Engineer: The target is the addiction module toxin RelE from Mucilaginibacter: MYRLVVLKSAAEDIKESAKWYEEQKEGLGKRFKSQVLHKLNNVQRNPLLYAVKFSEQFRFAQVDVFPFLIVFEIVGDEVRVNSVFHTSRNPSRF

The starting antibody Fv is: VH: QVQLVQSGAEVRKPGASVKVSCKASGDTFNTYEISWVRQAPGQGLEWMGSIVVFIDTTAYAQKFQGRVTITADESTSTAYMELSSLRSEDTAIYYCARAGVFTKAGSSWGKGTLVTVSS VL: DIQMTQSPSTLSASIGDRVTITCRASEGVSTDLAWYQQKPGKAPKLLIYKASTLQSGAPSRFSGSGSGTDFTLTISSLQPDDFATYYCQQTYTDRLTFGGGTKLEIK

Here is the predicted structure of the unmutated complex.
Amino acid sequence: MYRLVVLKSAAEDIKESAKWYEEQKEGLGKRFKSQVLHKLNNVQRNPLLYAVKFSEQFRFAQVDVFPFLIVFEIVGDEVRVNSVFHTSRNPSRF
Amino acid sequence: QVQLVQSGAEVRKPGASVKVSCKASGDTFNTYEISWVRQAPGQGLEWMGSIVVFIDTTAYAQKFQGRVTITADESTSTAYMELSSLRSEDTAIYYCARAGVFTKAGSSWGKGTLVTVSS
Amino acid sequence: DIQMTQSPSTLSASIGDRVTITCRASEGVSTDLAWYQQKPGKAPKLLIYKASTLQSGAPSRFSGSGSGTDFTLTISSLQPDDFATYYCQQTYTDRLTFGGGTKLEIK
């Protein structure tokens, strides 16, 4: 069983995007957080289902409903979440 | 191995507030859900609420909605529970517990904080 | 909020007995149910989560079963250390609820 580690940068990404969605519509930020949590559960359980996509170390998981990617890596028995960003943004920021 | 260290016993008058702290050891504090559970003398366990730390999302039992506030400070690895408008029935031991974000079951518990409400 | 009803409220048993404690939810909670043991003056200790998964460090004589509304905690052969109060808790909704507890006493 892998241990989930959400780096500060990823936690800030989630909170910032959730705040933006909540400003657009009451409850939308909550829905965004829920979908991120659901995907993180899947990643923690089966992180190897997500192929390495960048720099021979980073894997991507698509957040359901919302156009966001979870960027993570596997380090030993840890799933380390580095960022959560909008799919139209330049991936090189991570 | 996570240890949860709670603040010391409190005595309060009816109508006052109390704030109990729960300090966790370790670098992964933000990946936890911290739950608050109380137990009045001779009574069962009563869930009050929780916080999922890294997304700052709280949930509260209906009974306590409006009287309880749960917060967390990642820089100090400390969660807080504040209960307002205290009554004698609020006399209880207050526990914090670490739960997995996905399982929600309390796998590690603090030793409890006795809060006594008396006139 | 979901009500959790435990039975019996008190149970007397002898060392070596097979002991069964039940928990019923007022509505379906899938397998999202935990069991705790509590001794006087001590914090609760997690035994079982997700209805049937044994917590690391919990004795293998404890087992859990059930889904939906009806759940069972079983102790296969009662030991002296097992005399305690047992609580179930649904972990299905955002507003968690405990059962009323079952006190297990020596006969």
């Amino acid at each position: 069983m892998y241990r989930l580690v959400v780096l500060k940068s990823a936690a800030e990404d989630i909170k910032e995007s959730a705040k933006w969605y909540e400003e657009q519509k009451e409850g939308l930020g909550k829905r965004f957080k829920s979908q991120v949590l659901h995907k993180l559960n899947n990643v923690q359980r089966n992180p190897l289902l997500y192929a390495v996509k960048f720099s021979e170390q980073f894997r991507f998981a698509q957040v359901d409903v919302f156009p966001f990617l979870i960027v993570f890596e596997i380090v030993g028995d840890e799933v380390r979440v580095n960022s959560v960003f909008h799919t139209s943004r330049n991936p090189s920021r991570f | 191995q996570v240890q949860l260290v709670q603040s010391g016993a409190e005595v309060r008058k009816p109508g006052a507030s109390v704030k109990v702290s729960c300090k966790a050891s370790g670098d992964t504090f933000n990946t936890y859900e911290i739950s608050w559970v109380r137990q009045a003398p001779g009574q069962g366990l009563e869930w009050m609420g929780s916080i999922v730390v890294f997304i700052d999302t709280t949930a509260y039992a209906q009974k306590f909605q409006g009287r309880v506030t749960i917060t967390a400070d990642e820089s100090t690895s400390t969660a807080y529970m504040e209960l307002s408008s205290l009554r004698s029935e609020d006399t209880a031991i207050y526990y914090c517990a670490r739960a997995g974000v996905f399982t929600k079951a309390g796998s590690s518990w603090g030793k409890g904080t006795l809060v006594t409400v008396s006139s | 909020d979901i009500q959790m009803t435990q039975s019996p409220s008190t149970l007397s048993a002898s060392i070596g007995d097979r002991v069964t404690i039940t928990c019923r939810a007022s509505e379906g909670v899938s397998t999202d149910l935990a069991w705790y043991q509590q001794k006087p003056g001590k914090a609760p200790k997690l035994l079982i989560y997700k209805a049937s998964t044994l917590q690391s460090g919990a004795p293998s004589r404890f087992s859990g079963s059930g889904s939906g509304t009806d759940f069972t905690l079983t102790i296969s052969s009662l030991q002296p250390d097992d005399f305690a109060t047992y609580y179930c808790q649904q972990t299905y909704t955002d507003r968690l609820t405990f059962g009323g507890g079952t006190k297990l006493e020596i006969k």

Analyst: Every structure here is modelled, and every verdict on binding is a prediction from those models, not a measurement.

Engineer: Numbering each chain sequentially, take heavy-chain F54R+I55Y. In CDR-H2, F54 rests on target V6, I14, L37 and L40, while I55 meets I14, K33 and L37. Does predicted complementarity improve?

Analyst: No, predicted binding worsens greatly. The model finds no reliable placement. A charge and a bulkier ring probably suit this hydrophobic patch poorly, so the starting design remains the incumbent.

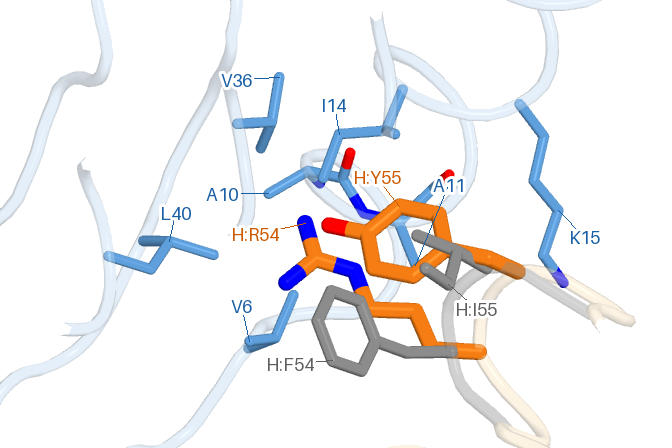
Heavy-chain F54R+I55Y laid onto the earlier pose, with old side chains gray, new ones orange, and target residues including V6, I14 and L40 blue. Dashes in these pictures mark polar contacts in a single prediction; the discussion ignores those that don't recur across predictions.

Engineer: Next is heavy-chain T31I+E33Q, in CDR-H1. T31 touches target V5 and V6; E33 has no steady partner. Stronger, weaker or no change?

Analyst: Stronger, by prediction, and this becomes the incumbent. I31 lies against V6, while Q33 stays unengaged. Heavy-chain D56 and T58 gain backbone hydrogen bonds to target K33 and K30, though heavy-chain N30 loses its bond to V6 and F54 leaves I14 and L40. Isoleucine plausibly suits a valine neighbor, but either change could be responsible.

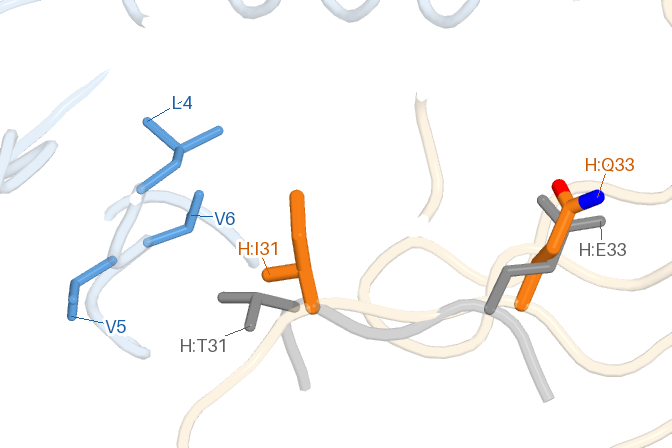
Heavy-chain T31I+E33Q beside target L4, V5 and V6.

Engineer: In heavy-chain T57S+F102L, T57 starts against target K33, and F102, in CDR-H3, against L4, L40, N41 and Q44. Where does this variant stand?

Analyst: Far behind the incumbent in predicted binding. L102 keeps only N41, S57 grazes K33, and heavy-chain T58 loses its bond to K30. Both smaller side chains probably leave surface uncovered.

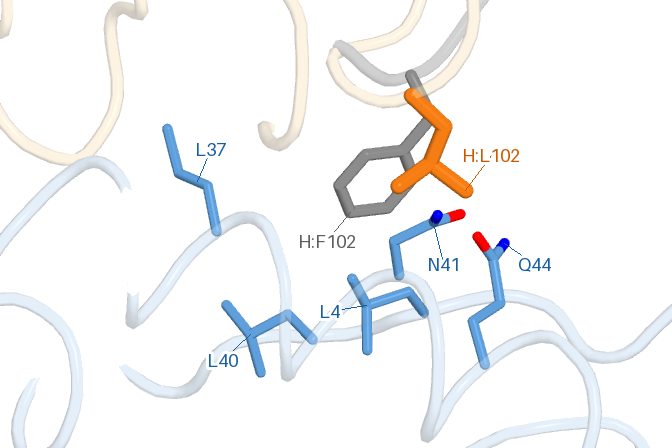
Heavy-chain F102L with target L4, L40, N41 and Q44.

Engineer: What is the impact of heavy-chain F54E+T58Y? F54 now covers target V6 and L37, and T58 has that backbone bond to K30.

Analyst: Negative, the model predicts. E54 only brushes A11 and K15, and Y58 hardly reaches K30. Heavy-chain F29 and F102 pick up target V5 and L37, but heavy-chain E74 ends up near target E12. That repulsion and the lost bond may both cost something.

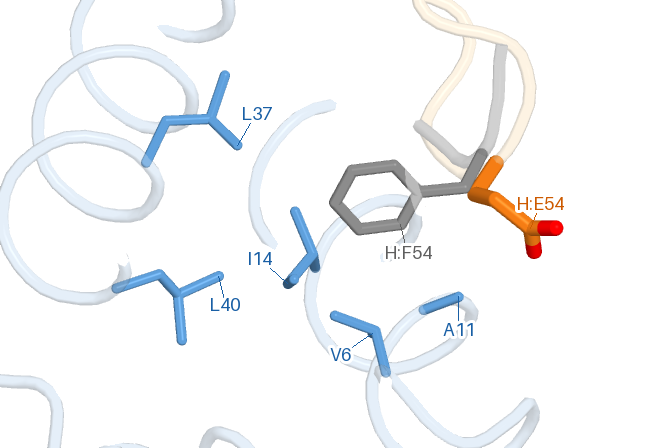
Heavy-chain F54E near target V6, A11 and L37.

Engineer: How does heavy-chain F54S+T57D change binding? F54 sits on target V6 and L37, and T57 on K33.

Analyst: It boosts predicted binding, giving a new incumbent. D57 stays against K33 and forms a salt bridge with target K30, as does light-chain D94. S54 merely skims A11 and K15. Heavy-chain I55 trades K33 for A11, and F102 gains L37. Charge pairing around K30 probably outweighs the missing ring.

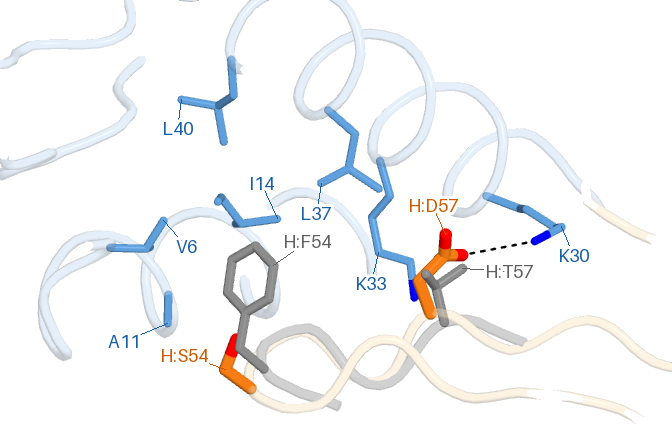
Heavy-chain F54S+T57D with target V6, K30, K33 and L37.

Engineer: Does heavy-chain I31T+S54F improve complementarity? I31 contacts target L4 and V6, while S54 skims A11 and K15.

Analyst: No, predicted binding worsens. T31 keeps the same neighbors, F54 regains V6 and L37, and heavy-chain I55 returns to K33. However, light-chain D94 loses its bridge to K30, and heavy-chain F102 leaves L37. Those losses, or threonine's smaller nonpolar surface, may explain it.

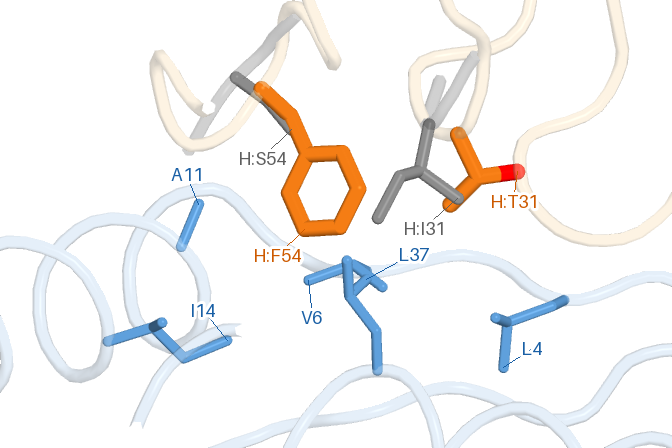
Heavy-chain I31T+S54F near target L4, V6 and L37.

Engineer: Consider heavy-chain V52F+I55E. V52 just reaches target L37, and I55 lies against A11, I14 and L37. Stronger, weaker or no change?

Analyst: Much weaker, by prediction, with no trustworthy pose. Glutamate would put a charge among nonpolar neighbors, and the added ring might crowd the loop.

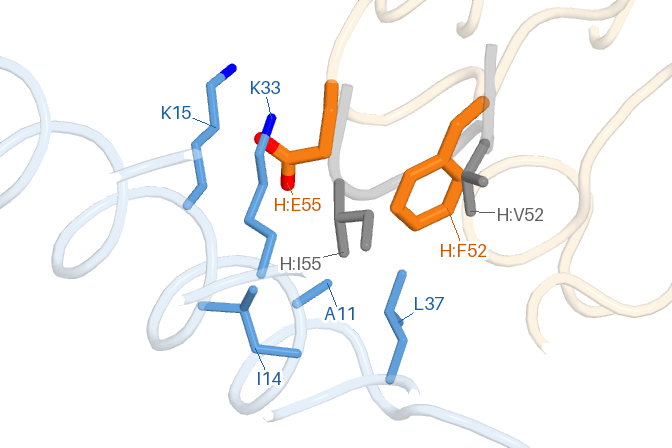
Heavy-chain V52F+I55E with target A11, I14 and L37.

Engineer: Where does heavy-chain F29I+F102Y stand? F29 leans on target R3, and F102 on L4, L37, L40 and N41.

Analyst: Far behind the incumbent in the predictions. I29 scarcely touches R3 and L4. Y102 keeps N41 but exchanges the leucines for M1 and R45, perhaps because its hydroxyl is uncomfortable in a greasy site. New contacts from heavy-chain V52 and I55 do not make up the difference.

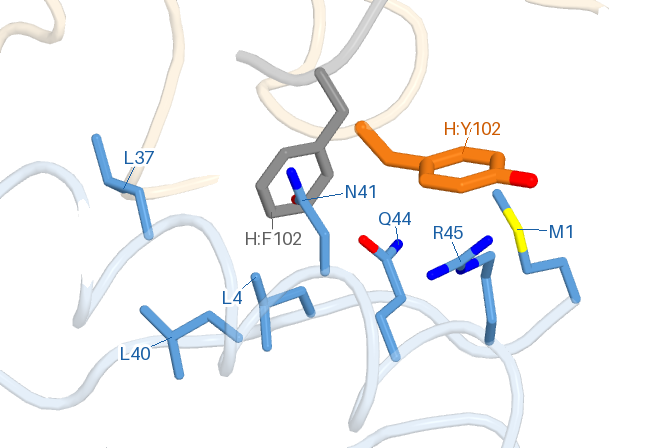
Heavy-chain F102Y among target M1, L4, L40, N41 and R45.

Engineer: How would you describe heavy-chain D56Q+F102N? D56 makes a backbone hydrogen bond to target K33, and F102 fills that leucine-lined site.

Analyst: Strongly negative for predicted binding, and the model cannot settle on a pose. A small, polar asparagine is probably a poor substitute for the ring, though removing an acid near the target's lysines may also matter.

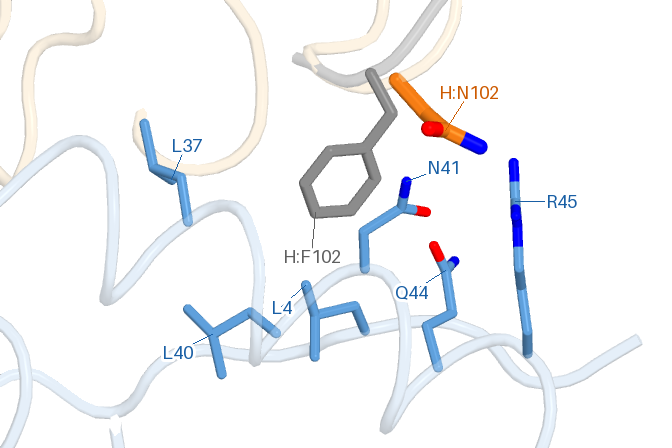
Heavy-chain F102N laid onto the earlier pose, near target L4, L37, L40 and N41.

Engineer: What does heavy-chain F29L+S54Y do to binding? F29 rests on target R3, and S54 lightly meets A11 and K15.

Analyst: It erodes predicted binding. L29 only grazes V6, and Y54 makes no more contact than serine did. Heavy-chain N30 gains a hydrogen bond to the backbone of target L4, while I31 loses its hold on L4. The tyrosine seems to add bulk without useful packing.

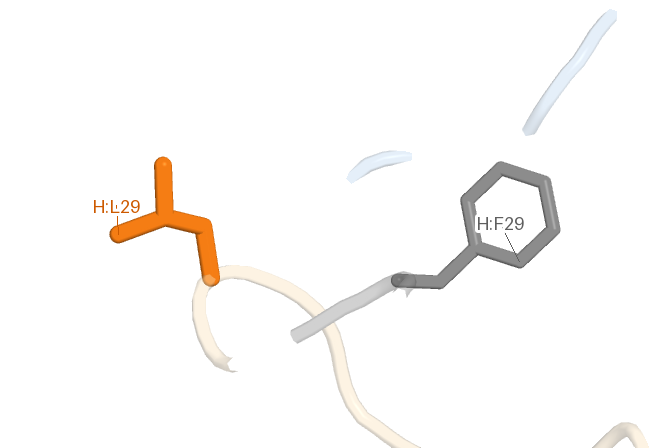
Heavy-chain F29L, with the old binder laid onto the new pose and no target residue near enough to draw.

Engineer: Does heavy-chain N30Q+S54K improve the fit? N30 touches target V5 and V6 and hydrogen-bonds to V6's backbone; S54 is still near A11 and K15.

Analyst: No, predicted binding worsens sharply, and the pose shifts. Q30 barely meets M1 and Q44, while K54 lies on L4 and bonds to its backbone. Heavy-chain I31 moves from V6 to L37, and D56 loses its bond to K33. Glutamine may be too long for the original bond, or lysine may be repelled by K15.

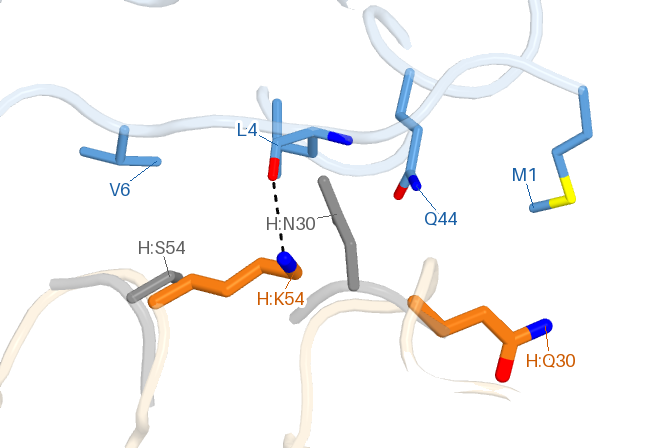
Heavy-chain N30Q+S54K with target M1, L4, V6 and Q44, the old binder laid onto the new pose.

Engineer: Now heavy-chain I31E+S54F, with I31 starting on target L4 and V6 and S54 skimming A11 and K15. Stronger, weaker or no change?

Analyst: Essentially no predicted change, so the incumbent stays. E31 forms a salt bridge with target R3, and F54 covers V6, A11 and L37. Light-chain D94 loses its bridge to K30, and heavy-chain F102 leaves L37. Gains and losses appear to cancel.

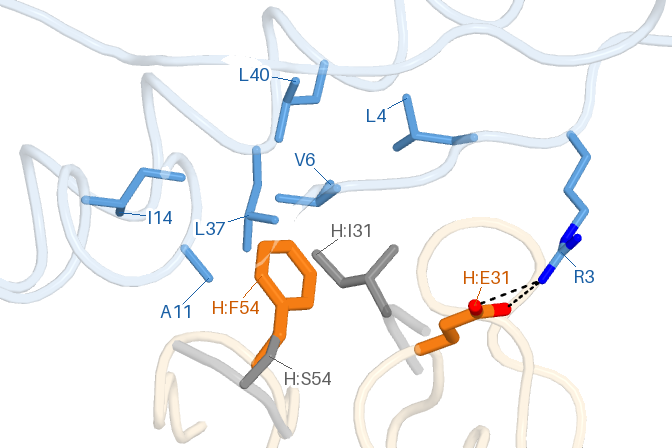
Heavy-chain I31E+S54F with target R3, V6, A11 and L37.

Engineer: Where does heavy-chain S54A+I55V stand? S54 has only those faint contacts, while I55 meets target A11, I14 and L37.

Analyst: Behind the incumbent, by prediction. A54 is as loosely engaged as serine. V55 keeps I14 and makes a backbone bond to K33, but no longer reaches A11 or L37. The shorter branch probably fills this patch less well.

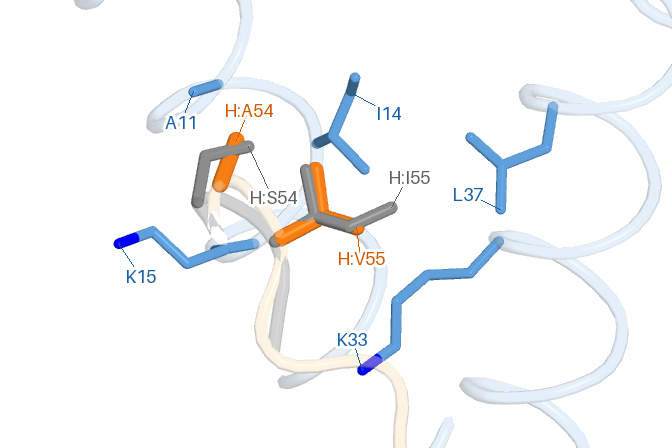
Heavy-chain S54A+I55V beside target A11, I14, K33 and L37.

Engineer: What is the impact of heavy-chain F29S+S54F? F29 lies against target R3, and S54 brushes A11 and K15.

Analyst: Positive, the model predicts, and it becomes the incumbent. S29 has no steady contact, and F54 again covers V6 and L37. Heavy-chain I55 swaps A11 for K33, and I31 leaves L4. Unlike in the earlier S54F variants, light-chain D94 keeps its bridge to K30. Having both ring and bridge may be the advantage, though serine's share is unresolved.

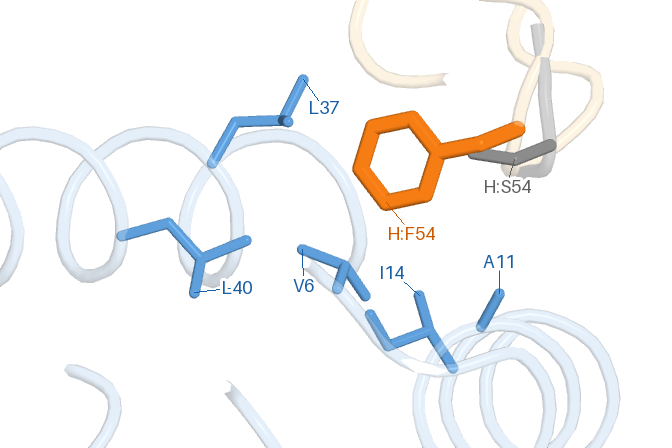
Heavy-chain S54F with target V6, I14 and L37.

Engineer: How does heavy-chain V52I+V101I affect binding? V52 now rests on target L37, and V101 has no lasting contact.

Analyst: It leaves predicted binding about as is, and the incumbent holds. Each isoleucine only grazes L37, so the extra carbons apparently find little to fill.

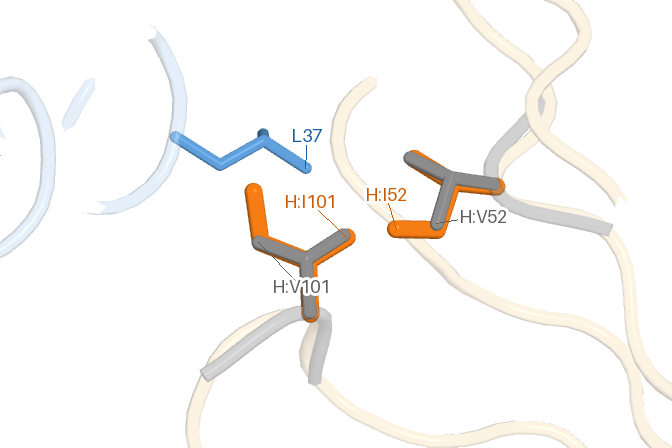
Heavy-chain V52I+V101I near target L37.

Engineer: Does heavy-chain I31T with light-chain D94A improve complementarity? I31 sits on target V6, and D94, in CDR-L3, pairs with K30.

Analyst: No, predicted binding worsens. T31 still touches V6, but A94 has no steady partner. The missing salt bridge is a plausible cause, although the other variant containing I31T also fell behind.

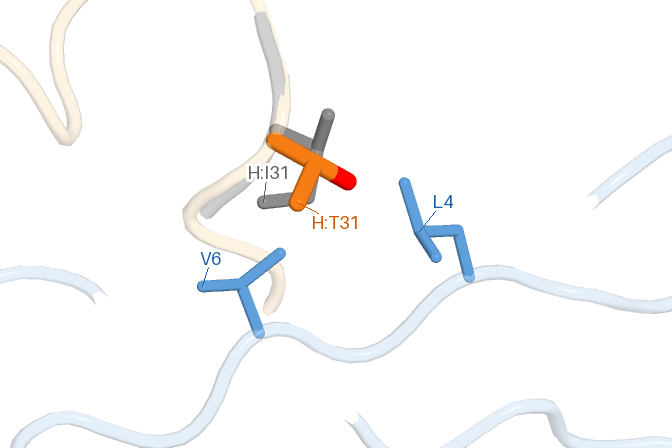
Heavy-chain I31T beside target L4 and V6.

Engineer: Which design is best overall?

Analyst: The one carrying heavy-chain F29S+T31I+E33Q+T57D, with F54 restored. Its modelled interface is confident, and its predicted binding is far better than the starting design's. Its sequence is: VH: QVQLVQSGAEVRKPGASVKVSCKASGDTSNIYQISWVRQAPGQGLEWMGSIVVFIDDTAYAQKFQGRVTITADESTSTAYMELSSLRSEDTAIYYCARAGVFTKAGSSWGKGTLVTVSS VL: DIQMTQSPSTLSASIGDRVTITCRASEGVSTDLAWYQQKPGKAPKLLIYKASTLQSGAPSRFSGSGSGTDFTLTISSLQPDDFATYYCQQTYTDRLTFGGGTKLEIK

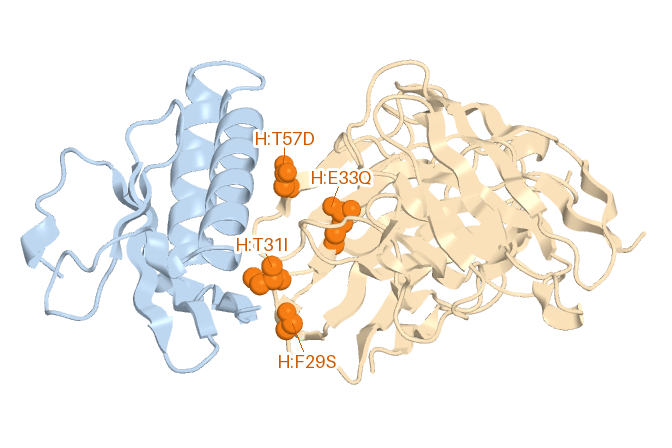
The whole final complex, target pale blue and binder pale orange, with side chains that differ from the start as orange spheres.

Engineer: What does this target want from a binder?

Analyst: The predictions favor nonpolar packing across its strand and helices, with acids near K30. On the heavy chain, that means F102 against target L4, L40 and N41, I55 against I14, K33 and L37, and a modest aliphatic residue at 52. F54 covers target V6 and L37, although serine is workable there alongside D57. Heavy-chain I31 packs on V6 while N30 bonds to its backbone; glutamate at 31, paired with target R3, may be an alternative.

Heavy-chain D57 and light-chain D94 pair with target K30, supported by backbone bonds from heavy-chain D56 to K33 and T58 to K30.

The predictions disfavor replacing heavy-chain F102, putting a charge at 54, swapping I55 for something shorter, bulkier or charged, and removing the acid at light-chain 94. Because every variant combines changes, these preferences for individual positions remain inferences.